Q: The target is TsaE, a tRNA threonylcarbamoyladenosine biosynthesis protein from Mycobacteriales.

Target sequence: MAQQRRELPTVEDTEALGRELSADLTAGDLVVLDGPLGAGKTALTRGIADGLGVQGRVSSPTFVIARQHRAGAAAGAVPMVHVDAYRLGGDLDELDALDLDTDLQHAVVVVEWGLGVVEHLADRHLRVRLSREPESDVRTAVWEWVE

Starting minibinder: MRPIPSLEFEDENGNTIVLYYRGKGNPNAVSRLIRKGYELARRRYEEDKSVSFSELLDEYLELLGEDYFEGYDENASDEEAEEIADEIIKKAEQ

A model of the two together, with the target as the first chain:
């Protein structure tokens, strides 16, 4: 699968990319988001959630490590589980207790900070790397399917 | 193994939401703070429905979480963690 790249001048552009990526996602797909704080991982997740037609607000407040989003009423809506692995601090027992492999049977699973931690959960995953240049407000996304 | 603490609720649109939150350290203290955040968000939403309940909940959970983890020592006893939560709850009720 070829690596793709896009500049994201605004948060709305990041959300739009998430909606675009969701068209290729279905239950069983794992999305791994990587990038520094403020690079747009949660905004991309909001876009994915919007495109999947899920219920509930997408956010990542300090205490919350995972949020389950049921599919909405629209035909073809797909449920999503949103995980922030940074807050786990490398605690593999808490990660295992979330039972993400069971969630993957029925949902798209999106993991912020998941690089190096969750890839074993699926035969392939969509890796998205978000970055920001120190001297620019523009974000950049690079993504590819990894097998 | 300790269970992952969770909160299940309905948002302002009737959607069922399940949050899983960090239980490492003292899950009871964290659960009390999560419930306090929910209570504060509910109270404020009843006073002014122009702001989303879900946004209010996220704001309170972030605020209470910052205060808790600023004072938290990962080596703290269960009693010390509960005392930190008590202080934060008392402050939030003023």
């Amino acid at each position: 699968m070829a690596q793709q790249r896009r500049e994201l001048p605004t948060v709305e552009d990041t959300e739009a990319l998430g909606r675009e990526l969701s068209a290729d996602l279905t239950a069983g797909d794992l999305v791994v988001l990587d990038g520094p704080l403020g690079a747009g991982k949660t905004a991309l997740t909001r876009g994915i959630a919007d495109g999947l037609g899920v219920q509930g607000r997408v956010s990542s407040p300090t205490f919350v490590i995972a949020r389950q989003h049921r599919a909405g009423a629209a035909a073809g809506a797909v449920p999503m589980v949103h995980v922030d692995a940074y807050r786990l601090g490398g605690d593999l027992d808490e990660l295992d207790a979330l039972d993400l492999d069971t969630d993957l049977q029925h949902a798209v699973v999106v993991v912020e900070w998941g690089l190096g931690v969750v890839e074993h959960l699926a035969d392939r995953h969509l890796r998205v790397r978000l970055s920001r240049e120190p001297e620019s407000d523009v974000r950049t996304a690079v993504w590819e399917w990894v097998e | 193994m300790r269970p992952i603490p969770s909160l299940e609720f309905e948002d302002e649109n009737g959607n069922t939401i399940v949050l899983y939150y960090r239980g490492k350290g003292n899950p009871n203290a964290v659960s009390r703070l999560i419930r306090k955040g929910y209570e504060l968000a509910r109270r404020r939403y009843e006073e002014d429905k122009s702001v989303s309940f879900s946004e209010l909940l996220d704001e309170y959970l972030e605020l209470l979480g910052e205060d808790y983890f600023e004072g938290y020592d990962e080596n703290a006893s269960d009693e010390e963690a509960e005392e930190i939560a008590d202080e934060i709850i008392k402050k939030a009720e003023q």

All structures and binding effects here are computed, not measured.

Is the interaction with the target likely to be reinforced by the binder substitution N15Y?

A: No, likely undermined. The binder's Asn15, on its second strand, rests against target Gln55. The tyrosine variant cannot be placed reliably, so contacts offer no explanation.

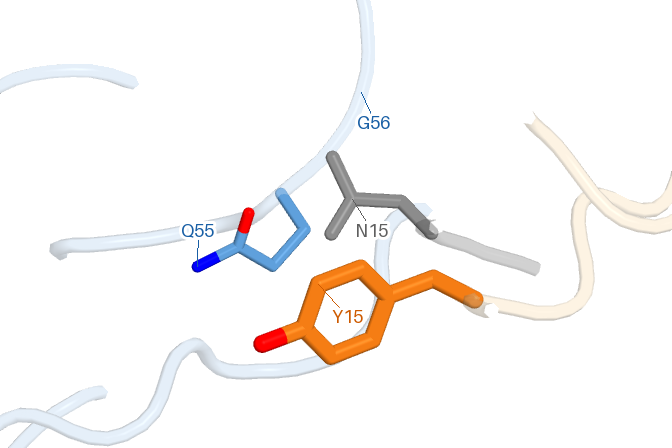
N15Y near target Gln55 and Gly56, with the old side chain gray, the new one orange and target residues blue. These views use one predicted model apiece and draw its polar contacts as dashes; the text counts only contacts that most of the models share.

Q: Is binding better after Y20K+K24H, or not?

A: It is predicted to be worse. Binder Tyr20, on the same strand, pairs its backbone with target Ile65 and Ala66, while the binder's loop residue Lys24 forms a salt bridge with target Asp91. Losing the ring or the charge could matter, but the variant's pose is uncertain.

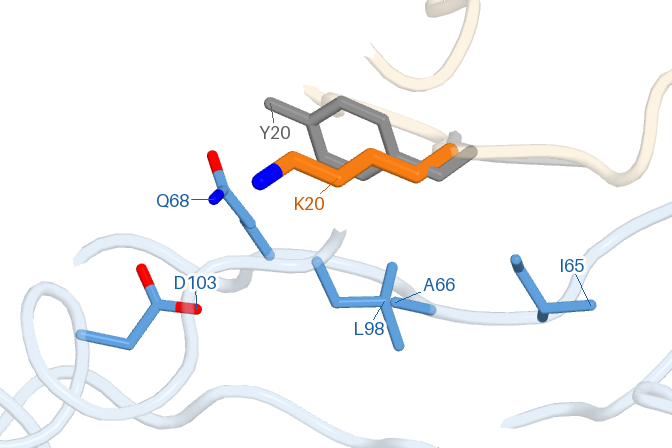
Y20K with target Ile65, Ala66, Gln68 and Leu98.

Q: Characterise the effect of R22S on binding.

A: Favourable: predicted binding improves, and this becomes the current lead. The binder's loop keeps its backbone hydrogen bond to target Phe63, and the serine adds one to target Glu94. A small hydroxyl group may suit this spot, even though binder Lys24 loses its salt bridge.

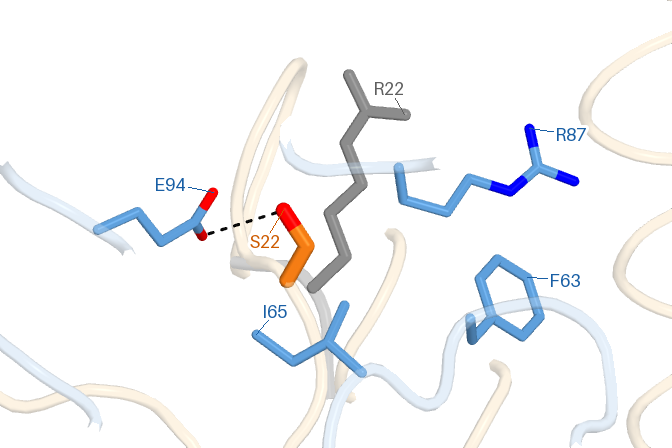
R22S with target Phe63, Ile65, Arg87 and Glu94.

Q: Is the G23R variant predicted to improve on the current lead?

A: No, a step backward. Binder Gly23, in that loop, only grazes target Glu94; arginine leans on it and bonds to it through the backbone. However, binder Val18 loses its backbone pairing with target Gln68, suggesting that the strand is disturbed.

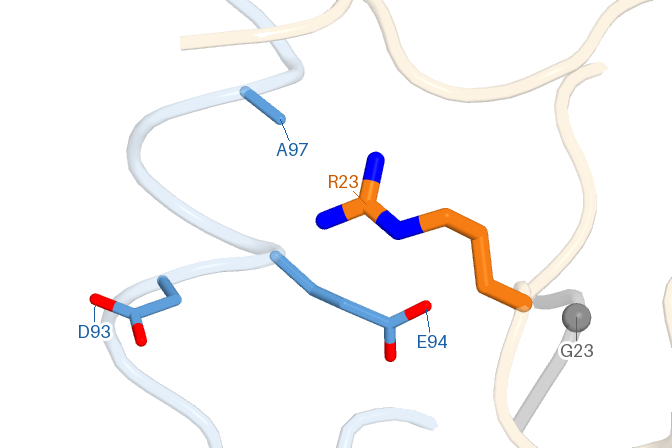
G23R with target Asp93, Glu94 and Ala97.

Q: True or false: Y21W weakens binding.

A: False; modelled binding barely shifts, and the lead stands. The binder's loop residue Tyr21 sits against target Phe63, which the larger tryptophan merely brushes. Binder Ser22 loses its backbone bond while Lys24 regains its salt bridge, perhaps an even trade.

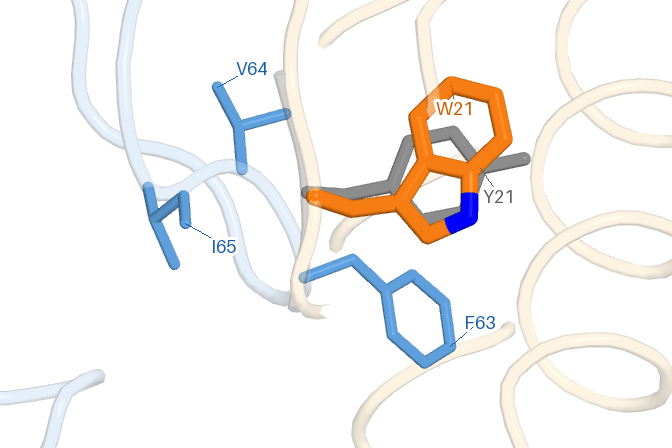
Y21W with target Phe63, Val64 and Ile65.

Q: Is P3R likely to reinforce the interaction?

A: Yes, likely reinforced, so it is carried forward. Pro3, in the binder's opening loop, has no lasting target contact. Arginine hydrogen-bonds to the backbone of target Asp96 and lies against Ala97, plausibly anchoring that loop.

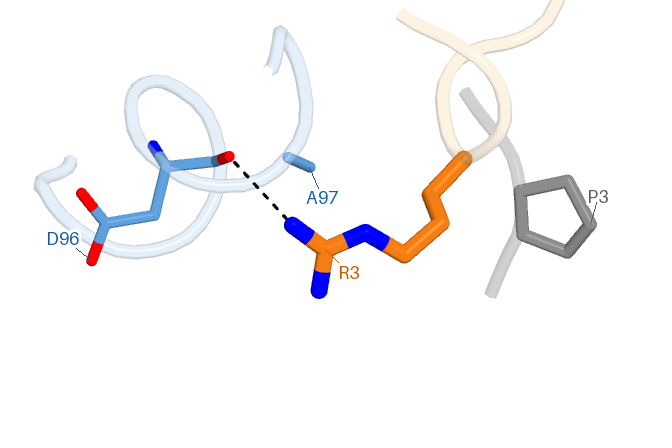
P3R with target Asp96 and Ala97.

Q: Is binding better after S22T+D58N, or not?

A: It is predicted to be far worse. Asp58, on the binder's second helix, forms salt bridges with target Arg57 and Arg67, which neutral asparagine cannot make. Threonine might also crowd the spot where binder Ser22 meets target Glu94. Without a dependable pose, both ideas remain guesses.

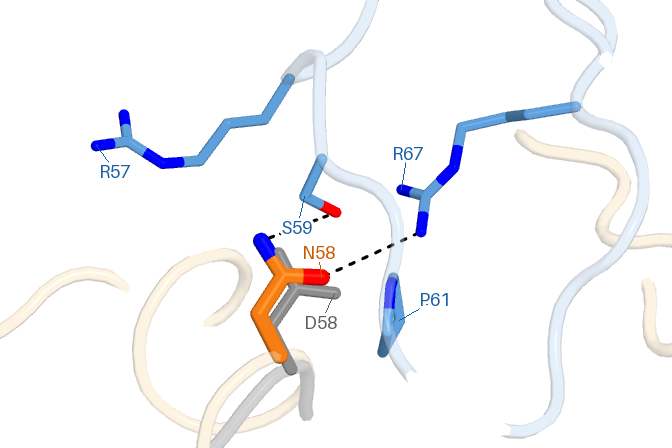
D58N with target Arg57, Ser59, Pro61 and Arg67.

Q: Characterise the effect of G23H.

A: Unfavourable: computed binding suffers. Like arginine, histidine turns glycine's faint contact with target Glu94 into a backbone hydrogen bond. The contacts don't explain the decline; the binder's loop may need glycine's flexibility or small size.

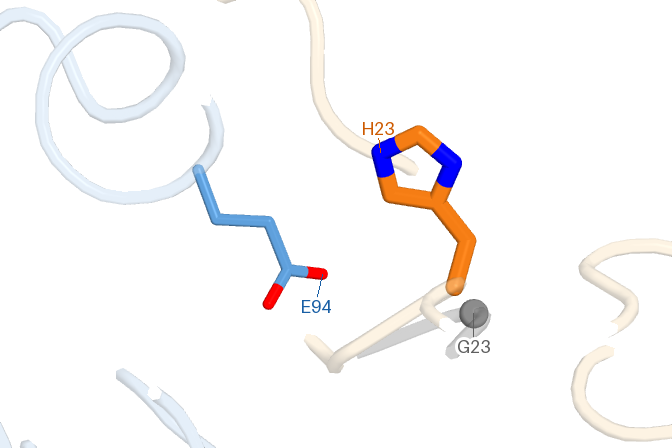
G23H beside target Glu94.

Q: Is Y20I+E62Q predicted to improve on the current lead?

A: No, it falls behind. Isoleucine preserves the backbone pairing of binder Tyr20, and glutamine preserves the hydrogen bonds from Glu62, on the binder's second helix, to target Thr62. With those contacts intact, the cause is unclear, though the missing ring or charge may count.

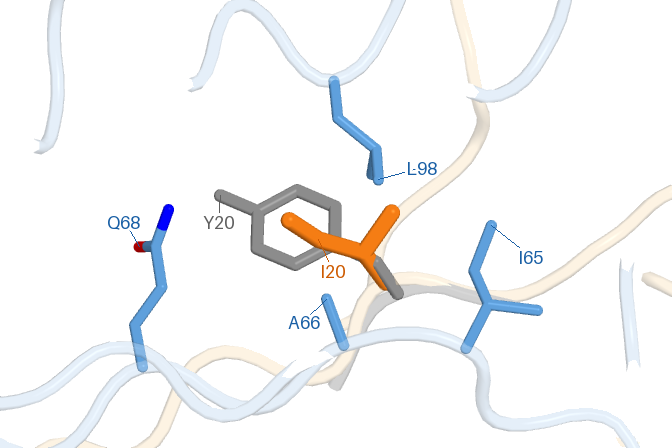
Y20I with target Ile65, Ala66, Gln68 and Leu98.

Q: True or false: G23E+E62R weakens binding.

A: True, it is predicted to become much weaker. Arginine forfeits the hydrogen bonds of binder Glu62 to target Thr62, probably because a donor replaces an acceptor. Binder Glu23, like glycine, hardly reaches target Glu94, but brings a like charge near it. Either could contribute.

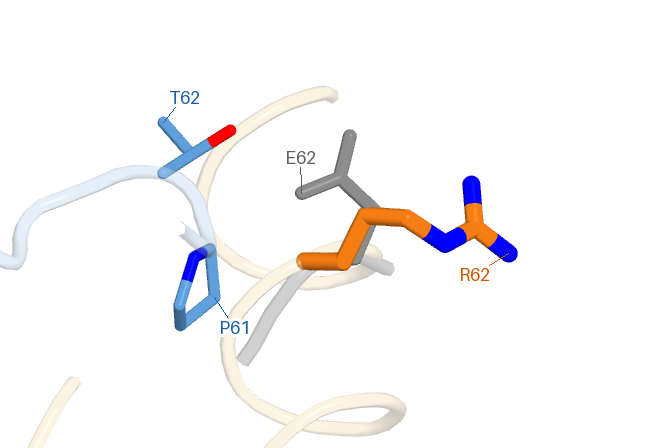
E62R with target Pro61 and Thr62.

Q: Is N15T+S22N likely to reinforce the interaction?

A: No, likely undermined, and severely. Binder Thr15 still touches target Gln55 but lacks the hydrogen bond asparagine makes in the lead. Binder Asn22 settles against target Ile65, giving up serine's bonds to target Phe63 and Glu94. Polarity alone seems insufficient without the matching length and shape.

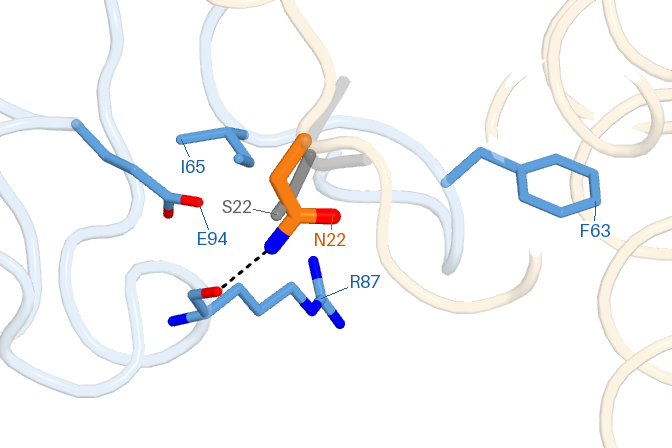
S22N with target Phe63, Ile65, Arg87 and Glu94.

Q: Is binding better after L19P, or not?

A: It is expected to be far worse. Binder Leu19 lies against target Arg67, and no trustworthy pose emerges with proline. Proline restricts the backbone and lacks an amide hydrogen, so it probably distorts the strand that pairs with the target.

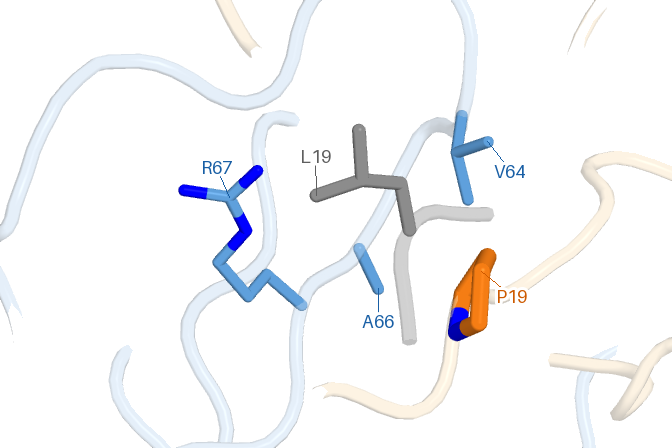
L19P with target Val64, Ala66 and Arg67.

Q: Characterise the effect of I4S+L64F.

A: Favourable: predicted binding improves, and both are kept. The binder's loop residue Ile4 nestles among target Ile65, Glu94, Ala97 and Leu98; serine instead hydrogen-bonds to the backbone of Ala97. On the binder's second helix, Phe64 only skims target Phe63, as leucine does. The new bonds may explain the gain, but this step cannot separate the substitutions.

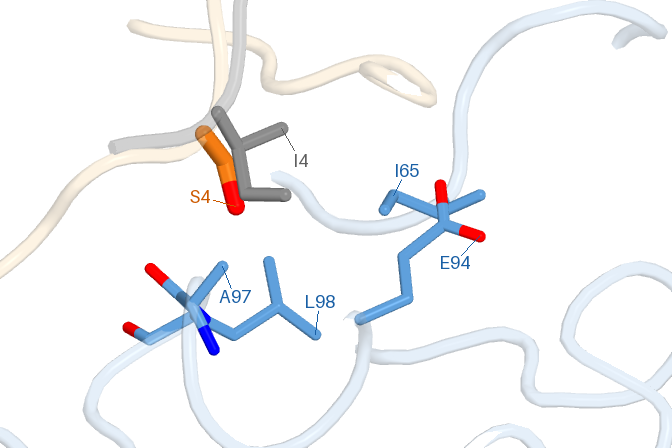
I4S with target Ile65, Glu94, Ala97 and Leu98.

Q: Is V30Q+I34M predicted to improve on the current lead?

A: Yes, an improvement, and it takes over as lead. Both positions, on the binder's first helix, touch target Phe63 before and after. Longer, more flexible side chains may fit around that ring better, though neither is tested alone.

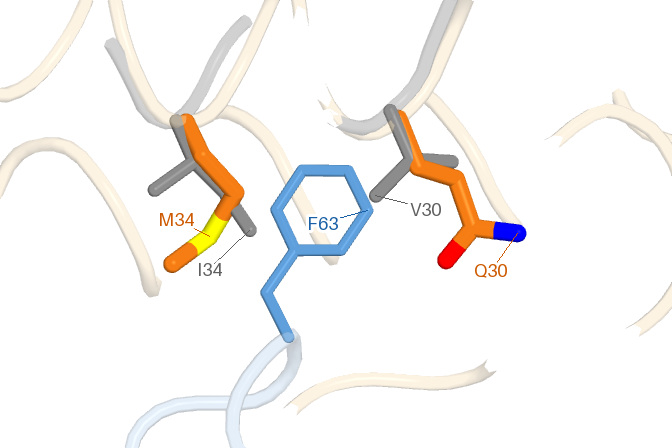
V30Q+I34M beside target Phe63.

Q: True or false: R3E+Y20L weakens binding.

A: True, modelled binding weakens. Binder Glu3 keeps arginine's contacts with target Ala97 but places a negative charge by an acidic stretch. Binder Leu20 keeps the backbone pairing but loses tyrosine's contact with target Gln68. Either change might be responsible.

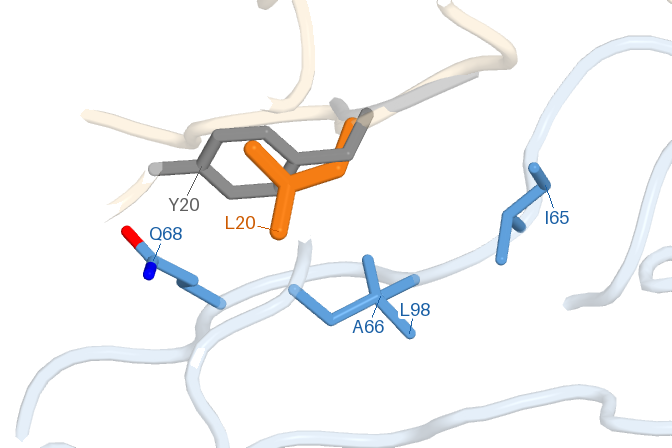
Y20L with target Ile65, Ala66, Gln68 and Leu98.

Q: Is R3K+Q30W likely to reinforce the interaction?

A: No, likely undermined. Lysine retains the charge of binder Arg3 but loses its backbone bond to target Ala97, scarcely touching that residue. Binder Trp30, like glutamine, meets target Phe63. A looser loop or the added bulk could be the cause.

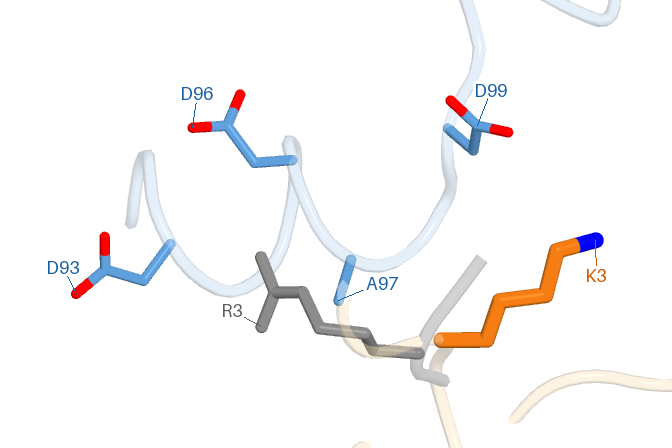
R3K with target Asp93, Asp96, Ala97 and Asp99.

Q: Which design is best overall?

A: The one carrying P3R+I4S+R22S+V30Q+I34M+L64F. It is predicted to bind far better than the start, with a confidently modelled interface.

Final sequence: MRRSPSLEFEDENGNTIVLYYSGKGNPNAQSRLMRKGYELARRRYEEDKSVSFSELLDEYLELFGEDYFEGYDENASDEEAEEIADEIIKKAEQ

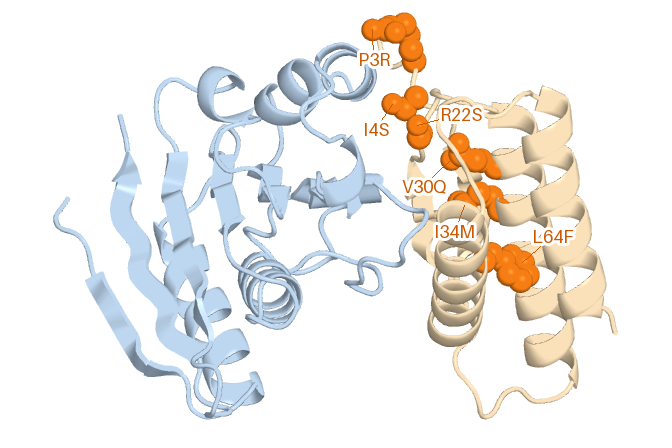
The final complex, with the target pale blue, the binder pale orange and side chains that differ from the start as orange spheres.

Q: What does this target want from a binder?

A: The predictions favour a binder strand that pairs through Val18 and Tyr20 with target Ile65, Ala66 and Gln68. They also favour a mostly hydrophobic cradle for target Phe63, built from binder Gln30, Leu33, Met34, Phe64, Tyr68 and Phe69.

Around that core, they favour binder acids: Asp58 for target Arg57 and Arg67, and Glu62 for target Thr62. Facing target Glu94 and Asp91, the binder does best with a small polar Ser22, a flexible Gly23 and a positive Lys24. At the edges, binder Arg3 and Ser4 bond to the backbone of target Ala97, and binder Asn15 to target Gln55.

In the binder, the predictions argue against proline in the pairing strand and bulky residues at positions 15 and 23. Replacing Tyr20, Asp58 or Glu62 also looks risky, although that evidence comes only from paired substitutions.